An antibody Fv against a cupin domain-containing protein from Catenibacterium

The surface that this antibody covered on its target, a cupin domain-containing protein from Catenibacterium, had two main parts. One was a loop presenting a tryptophan, a glycine, a lysine and a proline. The other was a largely acidic stretch running from a strand into a helix. All the structures and effects on binding here were computed, and none was tested by experiment.

The target sequence was: MNYTLEDIKKQSPYPIGELNTAYAKYFVGNSYLYSINNQEVNISNVTFEPGCRNNWHIHHGAGQILLCTAGRGYYQEWGKPAQELNVGDTVYIAPEIKHWHGAAPESYFVHIAESVPNENASNEWLEAVDEEEYLKLK

The starting Fv was: VH: EVQLVQSGAEVKKPGSSVKVSCKASGGTFSDVVISWVRQAPGQGLEWMGGIIPIEDYTNYAQKFQGRVTITADESTSTAYMELSSLRSEDTAVYYCARYDLRRLIIDSWGQGTLVTVSS VL: NFMLTQPHSVSESPGKTVTISCTRSSGSSGWSFVYWYQQRPGSAPTTVIYRGNKRPSGVPDRFSGSIDSSSNSASLTISGLKTEDEADYYCQSDGRRPYEMVFGGGTKLTVL

Structure prediction before any mutation:
Amino acid sequence: MNYTLEDIKKQSPYPIGELNTAYAKYFVGNSYLYSINNQEVNISNVTFEPGCRNNWHIHHGAGQILLCTAGRGYYQEWGKPAQELNVGDTVYIAPEIKHWHGAAPESYFVHIAESVPNENASNEWLEAVDEEEYLKLK
Amino acid sequence: EVQLVQSGAEVKKPGSSVKVSCKASGGTFSDVVISWVRQAPGQGLEWMGGIIPIEDYTNYAQKFQGRVTITADESTSTAYMELSSLRSEDTAVYYCARYDLRRLIIDSWGQGTLVTVSS
Amino acid sequence: NFMLTQPHSVSESPGKTVTISCTRSSGSSGWSFVYWYQQRPGSAPTTVIYRGNKRPSGVPDRFSGSIDSSSNSASLTISGLKTEDEADYYCQSDGRRPYEMVFGGGTKLTVL
Repeated sequence: MNYTLEDIKKQSPYPIGELNTAYAKYFVGNSYLYSINNQEVNISNVTFEPGCRNNWHIHHGAGQILLCTAGRGYYQEWGKPAQELNVGDTVYIAPEIKHWHGAAPESYFVHIAESVPNENASNEWLEAVDEEEYLKLK
Repeated sequence: EVQLVQSGAEVKKPGSSVKVSCKASGGTFSDVVISWVRQAPGQGLEWMGGIIPIEDYTNYAQKFQGRVTITADESTSTAYMELSSLRSEDTAVYYCARYDLRRLIIDSWGQGTLVTVSS
Repeated sequence: NFMLTQPHSVSESPGKTVTISCTRSSGSSGWSFVYWYQQRPGSAPTTVIYRGNKRPSGVPDRFSGSIDSSSNSASLTISGLKTEDEADYYCQSDGRRPYEMVFGGGTKLTVL
């Protein structure tokens, strides 16, 4: 099912927030960030427009948890089939795993992102997800 | 340490098929890709395709699509590559390689299997 | 997919340093990981660099890898050359699909 902006505004209790300009070069399409909490645990509401996805990347030193709260998206680990993400799904992205996530091609997608701050943590951004392969996901 | 042992050399006629085996010892097929790479005499390495045995999920290079079939038997830790409609330009050494999906490294190569296609 | 271009051959004297280049023909934003394999005549390849700059256990620290995203290139550097380093070297990167492999044409290293 494909979800519109009106749909995800009803489904998500958190604001869409501001356009993600800081990491835009590692994304195809537009995403938005709203900071929910930055004390002890970083928590953000992340909204992806239809077709928006990040590049392949690796989290070093710390993992990330996604709580899928609105719309429909995908998560894929390198070497595995993509996994559809729906409201209520939880994804733990382990450190050192090459992966990407984003919205489905024609649907909005919203998730809460949680990470524990770590001075030695970093992100290693890699190549863009192949457009032809991405569009096959529907 | 994982070792990959391949089946022996083969001589084939044009138009026939060959099936090469690749048996792993000292490890499992968990979270791995078994890749097949060939090398024609005096030439470089060429990827043919690969399989994720636990997922029974295959991808093939476009050049070999329709002629190559890659399978795996997890119970015997053995992967197979079958190439059909053989031509003289398919004469090559065929390697299997074990790609660890968590460490993102090929940690083992088979010894290679020479397939000679001649009339 | 893109192509990876390597010099056909390089040579250098024992004790010196050699750099083998690997240039991507075209690209989207970002590089995938680059891998380097050593192959001696009659033998299977072996991994000498993975994930751009990492060495597997048993590979000497005189082997190093680097990526220059601005020039769409990667390099294998071998310092303190030994005669045993004489081999063919292949770069490899991930293709458009997960676990798809794209190889460079190979470089013959001669140690004189």

I will prefix heavy-chain residues with H: and light-chain residues with L:, leaving target residues bare. Numbering runs sequentially along each chain and follows no antibody scheme.

At the outset, the heavy chain gathered around the loop from W78 to P81. CDR-L1 lay along E124 to A128, and CDR-L3 reached from W78 and K98 to D130 and E133. Each mutant was made from the best design so far, which I will call the reference, and was compared with it.

Predicted affinity following L:R97K, in CDR-L3, turned out about the same. Lysine rested against E133 as arginine had, suggesting that either long, positive side chain suited this acidic helix. The starting design remained the reference.

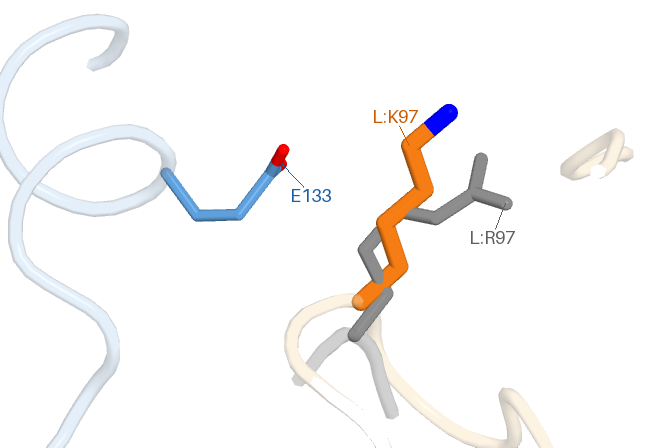
L:R97K is shown beside E133, with the old side chain in gray, the new one in orange and the target in blue. These views use one predicted model apiece and draw its polar contacts as dashes; a bond that most other predictions lack is treated as absent in the text.

With L:S32Y, in CDR-L1, modelled binding went down. The serine had sat against E127, whereas the tyrosine mutant could not be placed on the target with confidence. The ring may have been too bulky, though there were no reliable contacts to check that against. Serine stayed.

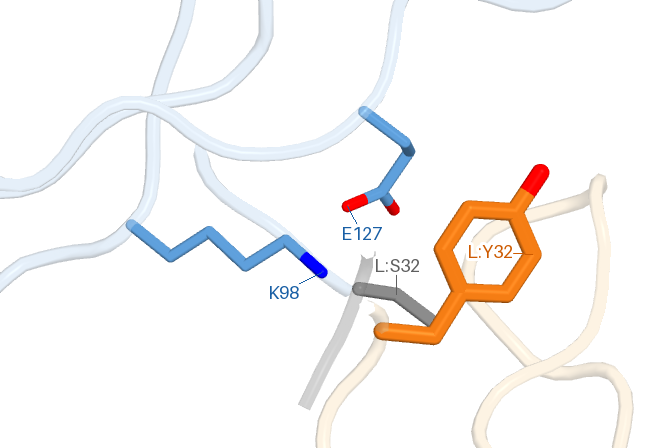
L:S32Y is shown with K98 and E127.

Relative to the reference, L:Y99G in CDR-L3 greatly strengthened the predicted association. The tyrosine had leaned on G79, while glycine only grazed W78 and G79, so added contact did not explain the gain. Removing the ring may have relieved crowding, or glycine may have let the loop bend more comfortably. This mutant became the reference.

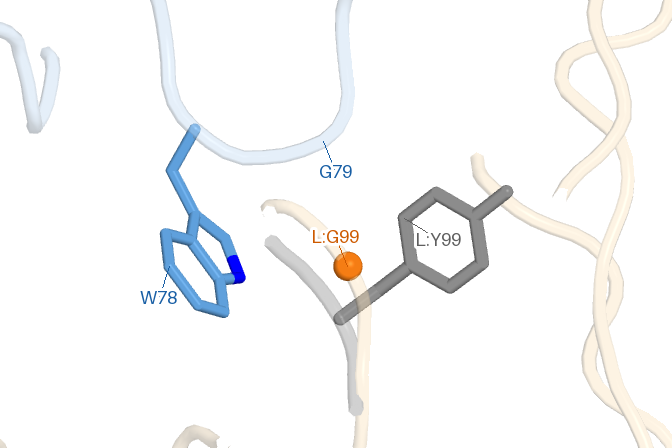
L:Y99G is shown with W78 and G79.

Computed affinity after the combination of L:S32G, L:D94M and L:R96F came out lower. Glycine kept little of the serine's contact with E127. In CDR-L3, methionine still met W78 but lacked the aspartate's salt bridge to K98, and phenylalanine still met D130 but lacked the arginine's bridges to D130 and E132. Among other shifts, the backbone hydrogen bond from L:S29 to A128 disappeared. Lost charge pairing was a plausible cause, but no single substitution could be blamed, and none was kept.

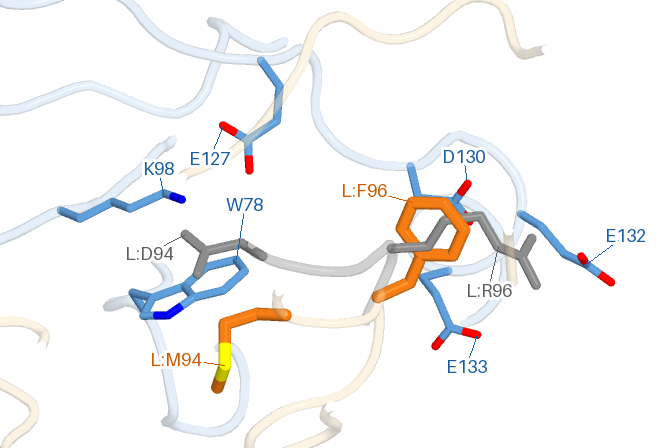
L:R96F and L:D94M are shown with W78, K98, E127, D130, E132 and E133.

With L:G95A, in CDR-L3, expected binding more or less stayed put. Alanine, like glycine, only brushed W78. Next door, L:R96 gained a salt bridge to E133, and L:D94 no longer sat near the like charge of E127, but these shifts brought no clear advantage. The reference kept its glycine.

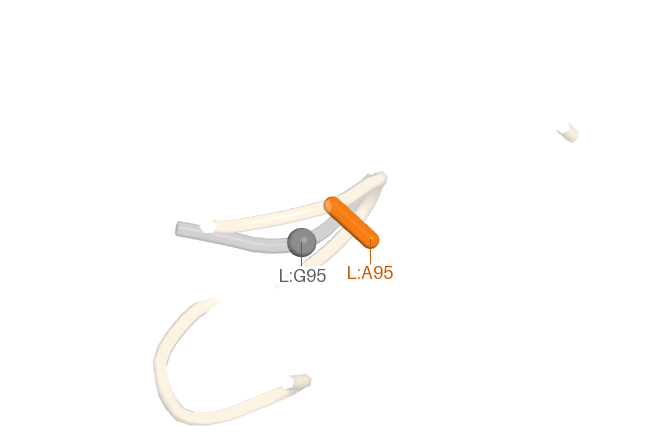
L:G95A is shown with no target residue near enough to be drawn.

Against the reference, L:S32Y, L:D94V and L:R96T together greatly weakened the modelled association. The original residues had touched E127 and W78 and formed salt bridges to K98, D130 and E132; the mutant had no dependable bound arrangement. The tyrosine had already been unfavorable alone, and removing both charges may have compounded the problem. The set was dropped.

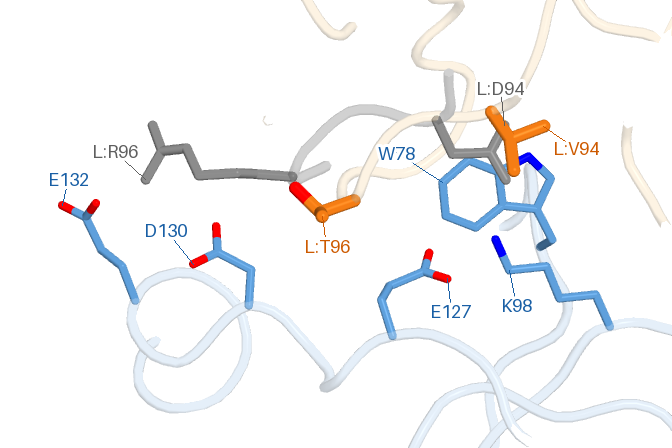
L:R96T and L:D94V are shown with W78, K98, E127, D130 and E132.

Predicted affinity following L:W31R, in CDR-L1, turned out higher. In the reference, the tryptophan had only skimmed L126 and E127, and arginine touched these and W125 just as lightly. Elsewhere, H:R102 gained contact with I97 and L:S32 lost its packing on E127. A positive charge probably suited this acidic stretch better than a large aromatic ring, although the arginine formed no salt bridge. The new reference carried both L:Y99G and L:W31R.

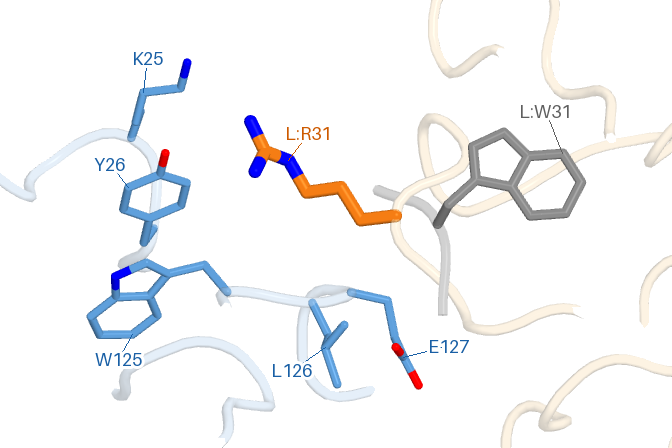
L:W31R is shown with K25, Y26, W125, L126 and E127.

What happened to computed binding with L:F33R, also in CDR-L1, was that it went down. Phenylalanine had covered I58, E124 and L126. Arginine kept the latter two and made a salt bridge to E124, but gave up I58, and a bridge between H:E55 and K80 was also lost. The new charge pair may not have repaid the cost of putting a charged group beside hydrophobic residues. The reference was unchanged.

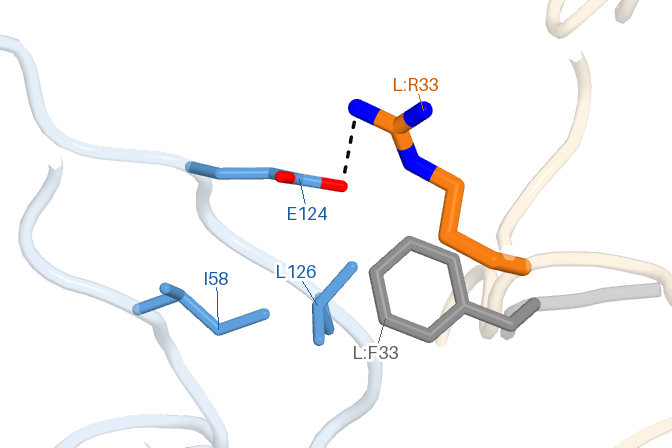
L:F33R is shown with I58, E124 and L126.

Made again on the current reference, L:R97K did not appreciably alter the predicted association. Either side chain lay against E133. New contacts appeared between H:Y99 and W78 and between L:F33 and K98, without evident benefit, and arginine was retained.

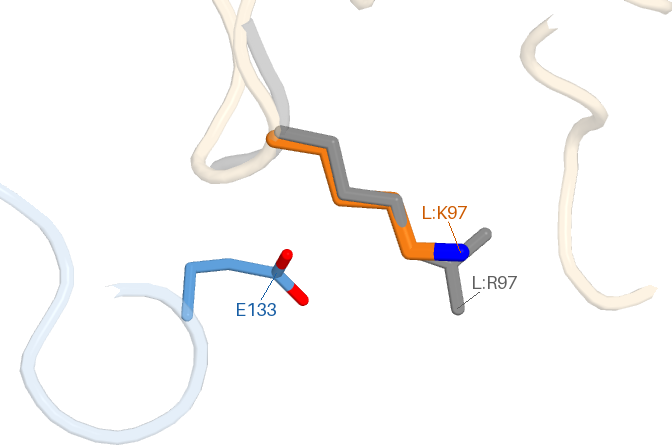
L:R97K is shown next to E133.

Modelled affinity after H:R102L, in CDR-H3, came out lower. Arginine had rested on I97, whereas leucine hardly reached E96 or I97. A new hydrogen bond from L:S32 to E127 and contact between L:F33 and K98 did not make up the difference. The arginine's length, and perhaps its charge near acidic residues, seemed to count for more than added hydrophobicity, and it stayed.

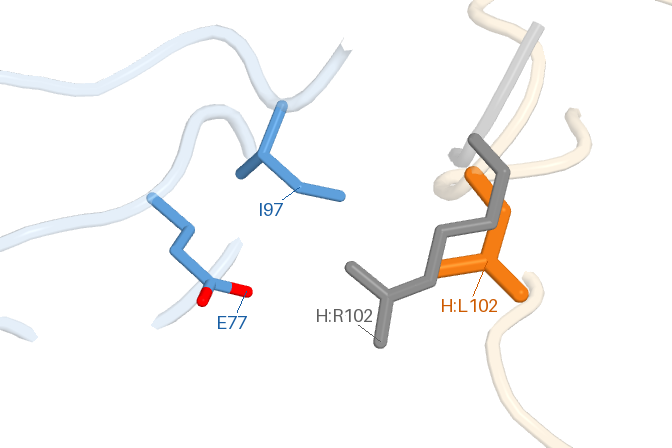
H:R102L is shown with E77 and I97.

With H:R102K, L:D94E and L:E100D together, predicted binding fell. Lysine still met I97. Glutamate at L:94 kept the bridge to K98 and remained near E127, but lost the packing on W78, and the shorter aspartate at L:100 lost a faint contact with that same tryptophan. The heavy chain also shifted toward G79, giving up contacts with K80 and P81. Every charge had been conserved, which suggested that side-chain shape mattered too, though the individual effects could not be separated. None was carried forward.

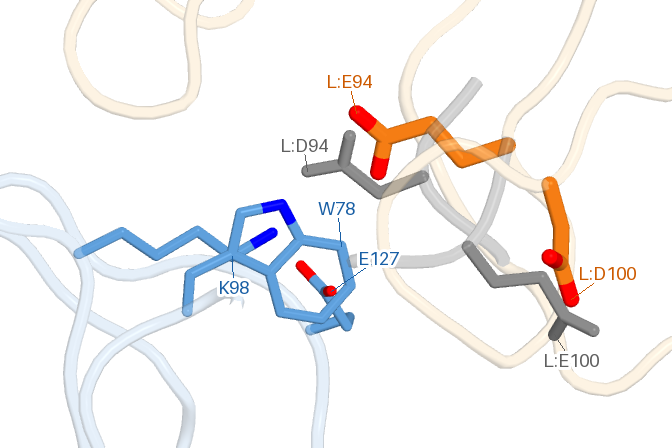
L:D94E and L:E100D are shown with W78, K98 and E127.

Compared with the reference, L:F33V weakened the computed association. Valine reached L126 but neither I58 nor E124, and L:R96 lost its bridge to E132. A short side chain that branches close to the backbone may have filled this hydrophobic site poorly. Valine was not adopted.

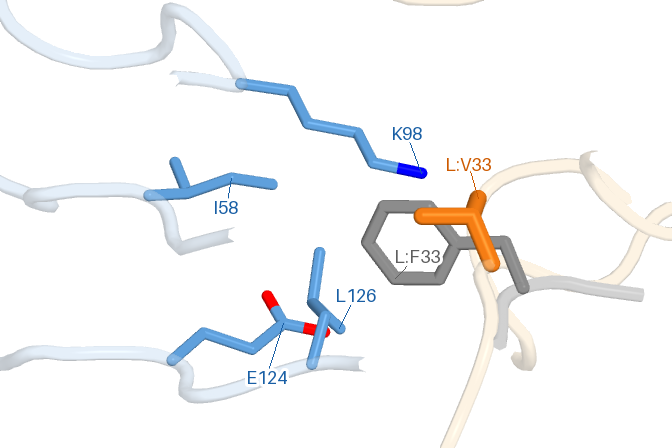
L:F33V is shown with I58, K98, E124 and L126.

Expected affinity following H:Y57M, L:R97K and L:G99M turned out far lower. The CDR-H2 tyrosine had lain across K80 and P81, the arginine against E133 and the glycine lightly by W78 and G79, but no trustworthy complex emerged for the mutant. Since L:R97K alone had been neutral, suspicion fell on the lost ring, the renewed bulk at L:99, or both. The reference stood.

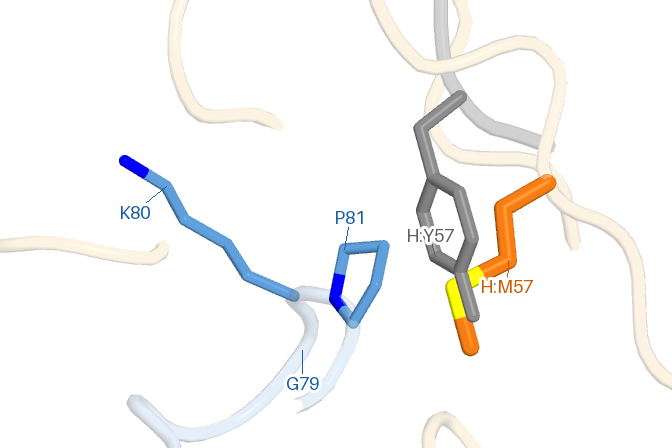
H:Y57M is shown with G79, K80 and P81.

With L:R31M, L:R97W and L:G99I, modelled binding dropped sharply. Tryptophan added Q76 and V129 to the arginine's contact with E133, while methionine only brushed L126 and E127, and isoleucine only W78. The heavy chain gained contacts at W78 and G79 but lost others at K80 and P81. This mutant removed both residues that had earlier helped, which may have outweighed any value in the broader tryptophan contact. It was set aside.

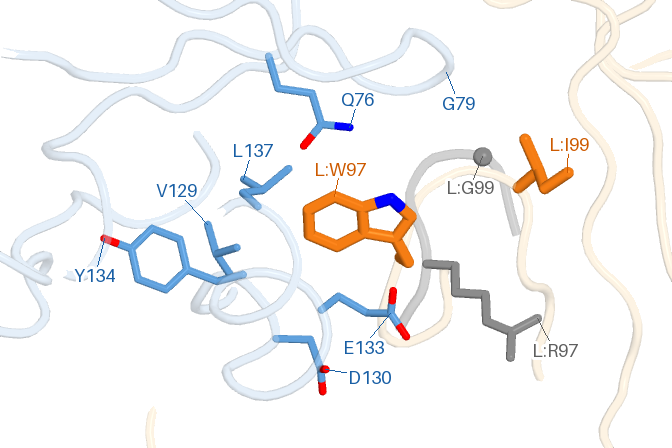
L:R97W and L:G99I are shown with Q76, G79, V129, D130, E133, Y134 and L137.

Relative to the reference, H:I52N, L:S28N and L:F33L greatly strengthened the predicted association. In CDR-H2, isoleucine had pressed against K80, whereas asparagine made a hydrogen bond to the backbone of G79. Around it, H:Y57 gained contact with G79 and H:L101 with W78, and H:E55 gained P81 while losing its salt bridge to K80. In CDR-L1, L:N28 lost the serine's slight touch on E127, and leucine packed only on L126. Valine had kept that same contact and fared worse, so the contacts at L:33 did not explain the gain. A closer fit around G79 was a reasonable interpretation, but the credit belonged to the three substitutions jointly, and all were kept.

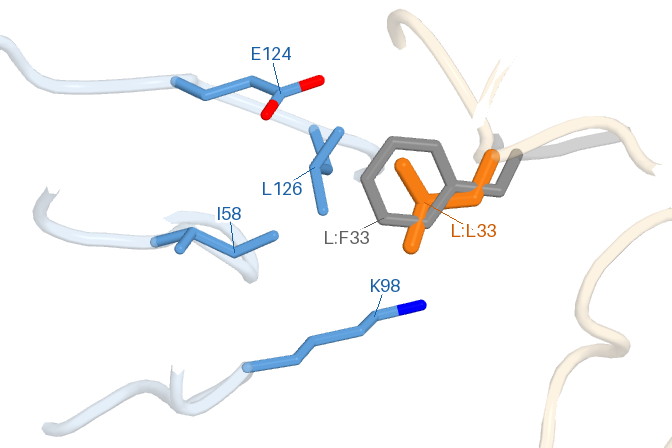
L:F33L is shown with I58, K98, E124 and L126.

That mutant was the best design overall. It carried H:I52N, L:S28N, L:W31R, L:F33L and L:Y99G, had a confidently modelled interface, and was predicted to bind far better than the start.

Its sequence was: VH: EVQLVQSGAEVKKPGSSVKVSCKASGGTFSDVVISWVRQAPGQGLEWMGGINPIEDYTNYAQKFQGRVTITADESTSTAYMELSSLRSEDTAVYYCARYDLRRLIIDSWGQGTLVTVSS VL: NFMLTQPHSVSESPGKTVTISCTRSSGNSGRSLVYWYQQRPGSAPTTVIYRGNKRPSGVPDRFSGSIDSSSNSASLTISGLKTEDEADYYCQSDGRRPGEMVFGGGTKLTVL

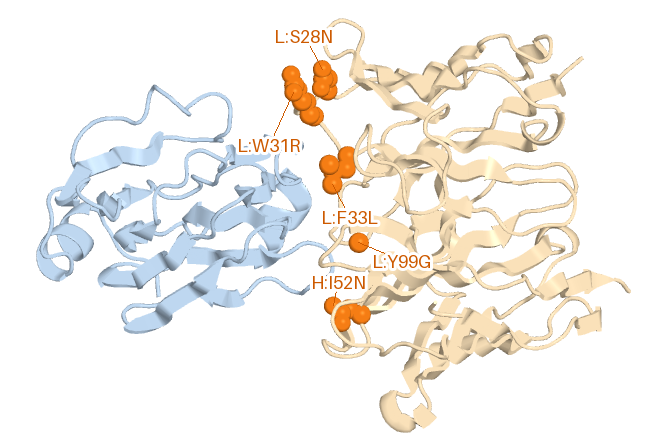
The whole final complex is shown with the target in pale blue, the binder in pale orange and the side chains that differ from the start as orange spheres.

So what did this target want from a binder? Around the loop from W78 to P81, the predictions favored a design with packing from H:E55, H:Y57, H:L101 and L:P98, an acid at H:31 to pair with K80, and a polar H:N52 bonding to the backbone. The clearest single preference was for glycine at L:99, where tyrosine was much poorer and methionine and isoleucine appeared only in much poorer combinations.

Along the acidic stretch, they favored positive side chains: arginine at L:31, arginine at L:96 facing D130 and E133, and either arginine or lysine at L:97. The best design also held backbone hydrogen bonds from CDR-L1 to E127 and A128, and paired L:R51 with E96 and E124 and L:D94 with K98. It kept a small residue at L:32, arginine at H:102, and a hydrophobic side chain larger than valine at L:33, against L126. The changes to avoid, on these predictions, were bulk at L:99, tyrosine at L:32, arginine or valine at L:33, leucine at H:102 and, on the weaker evidence of combined substitutions, stripping the charges from L:94 and L:96.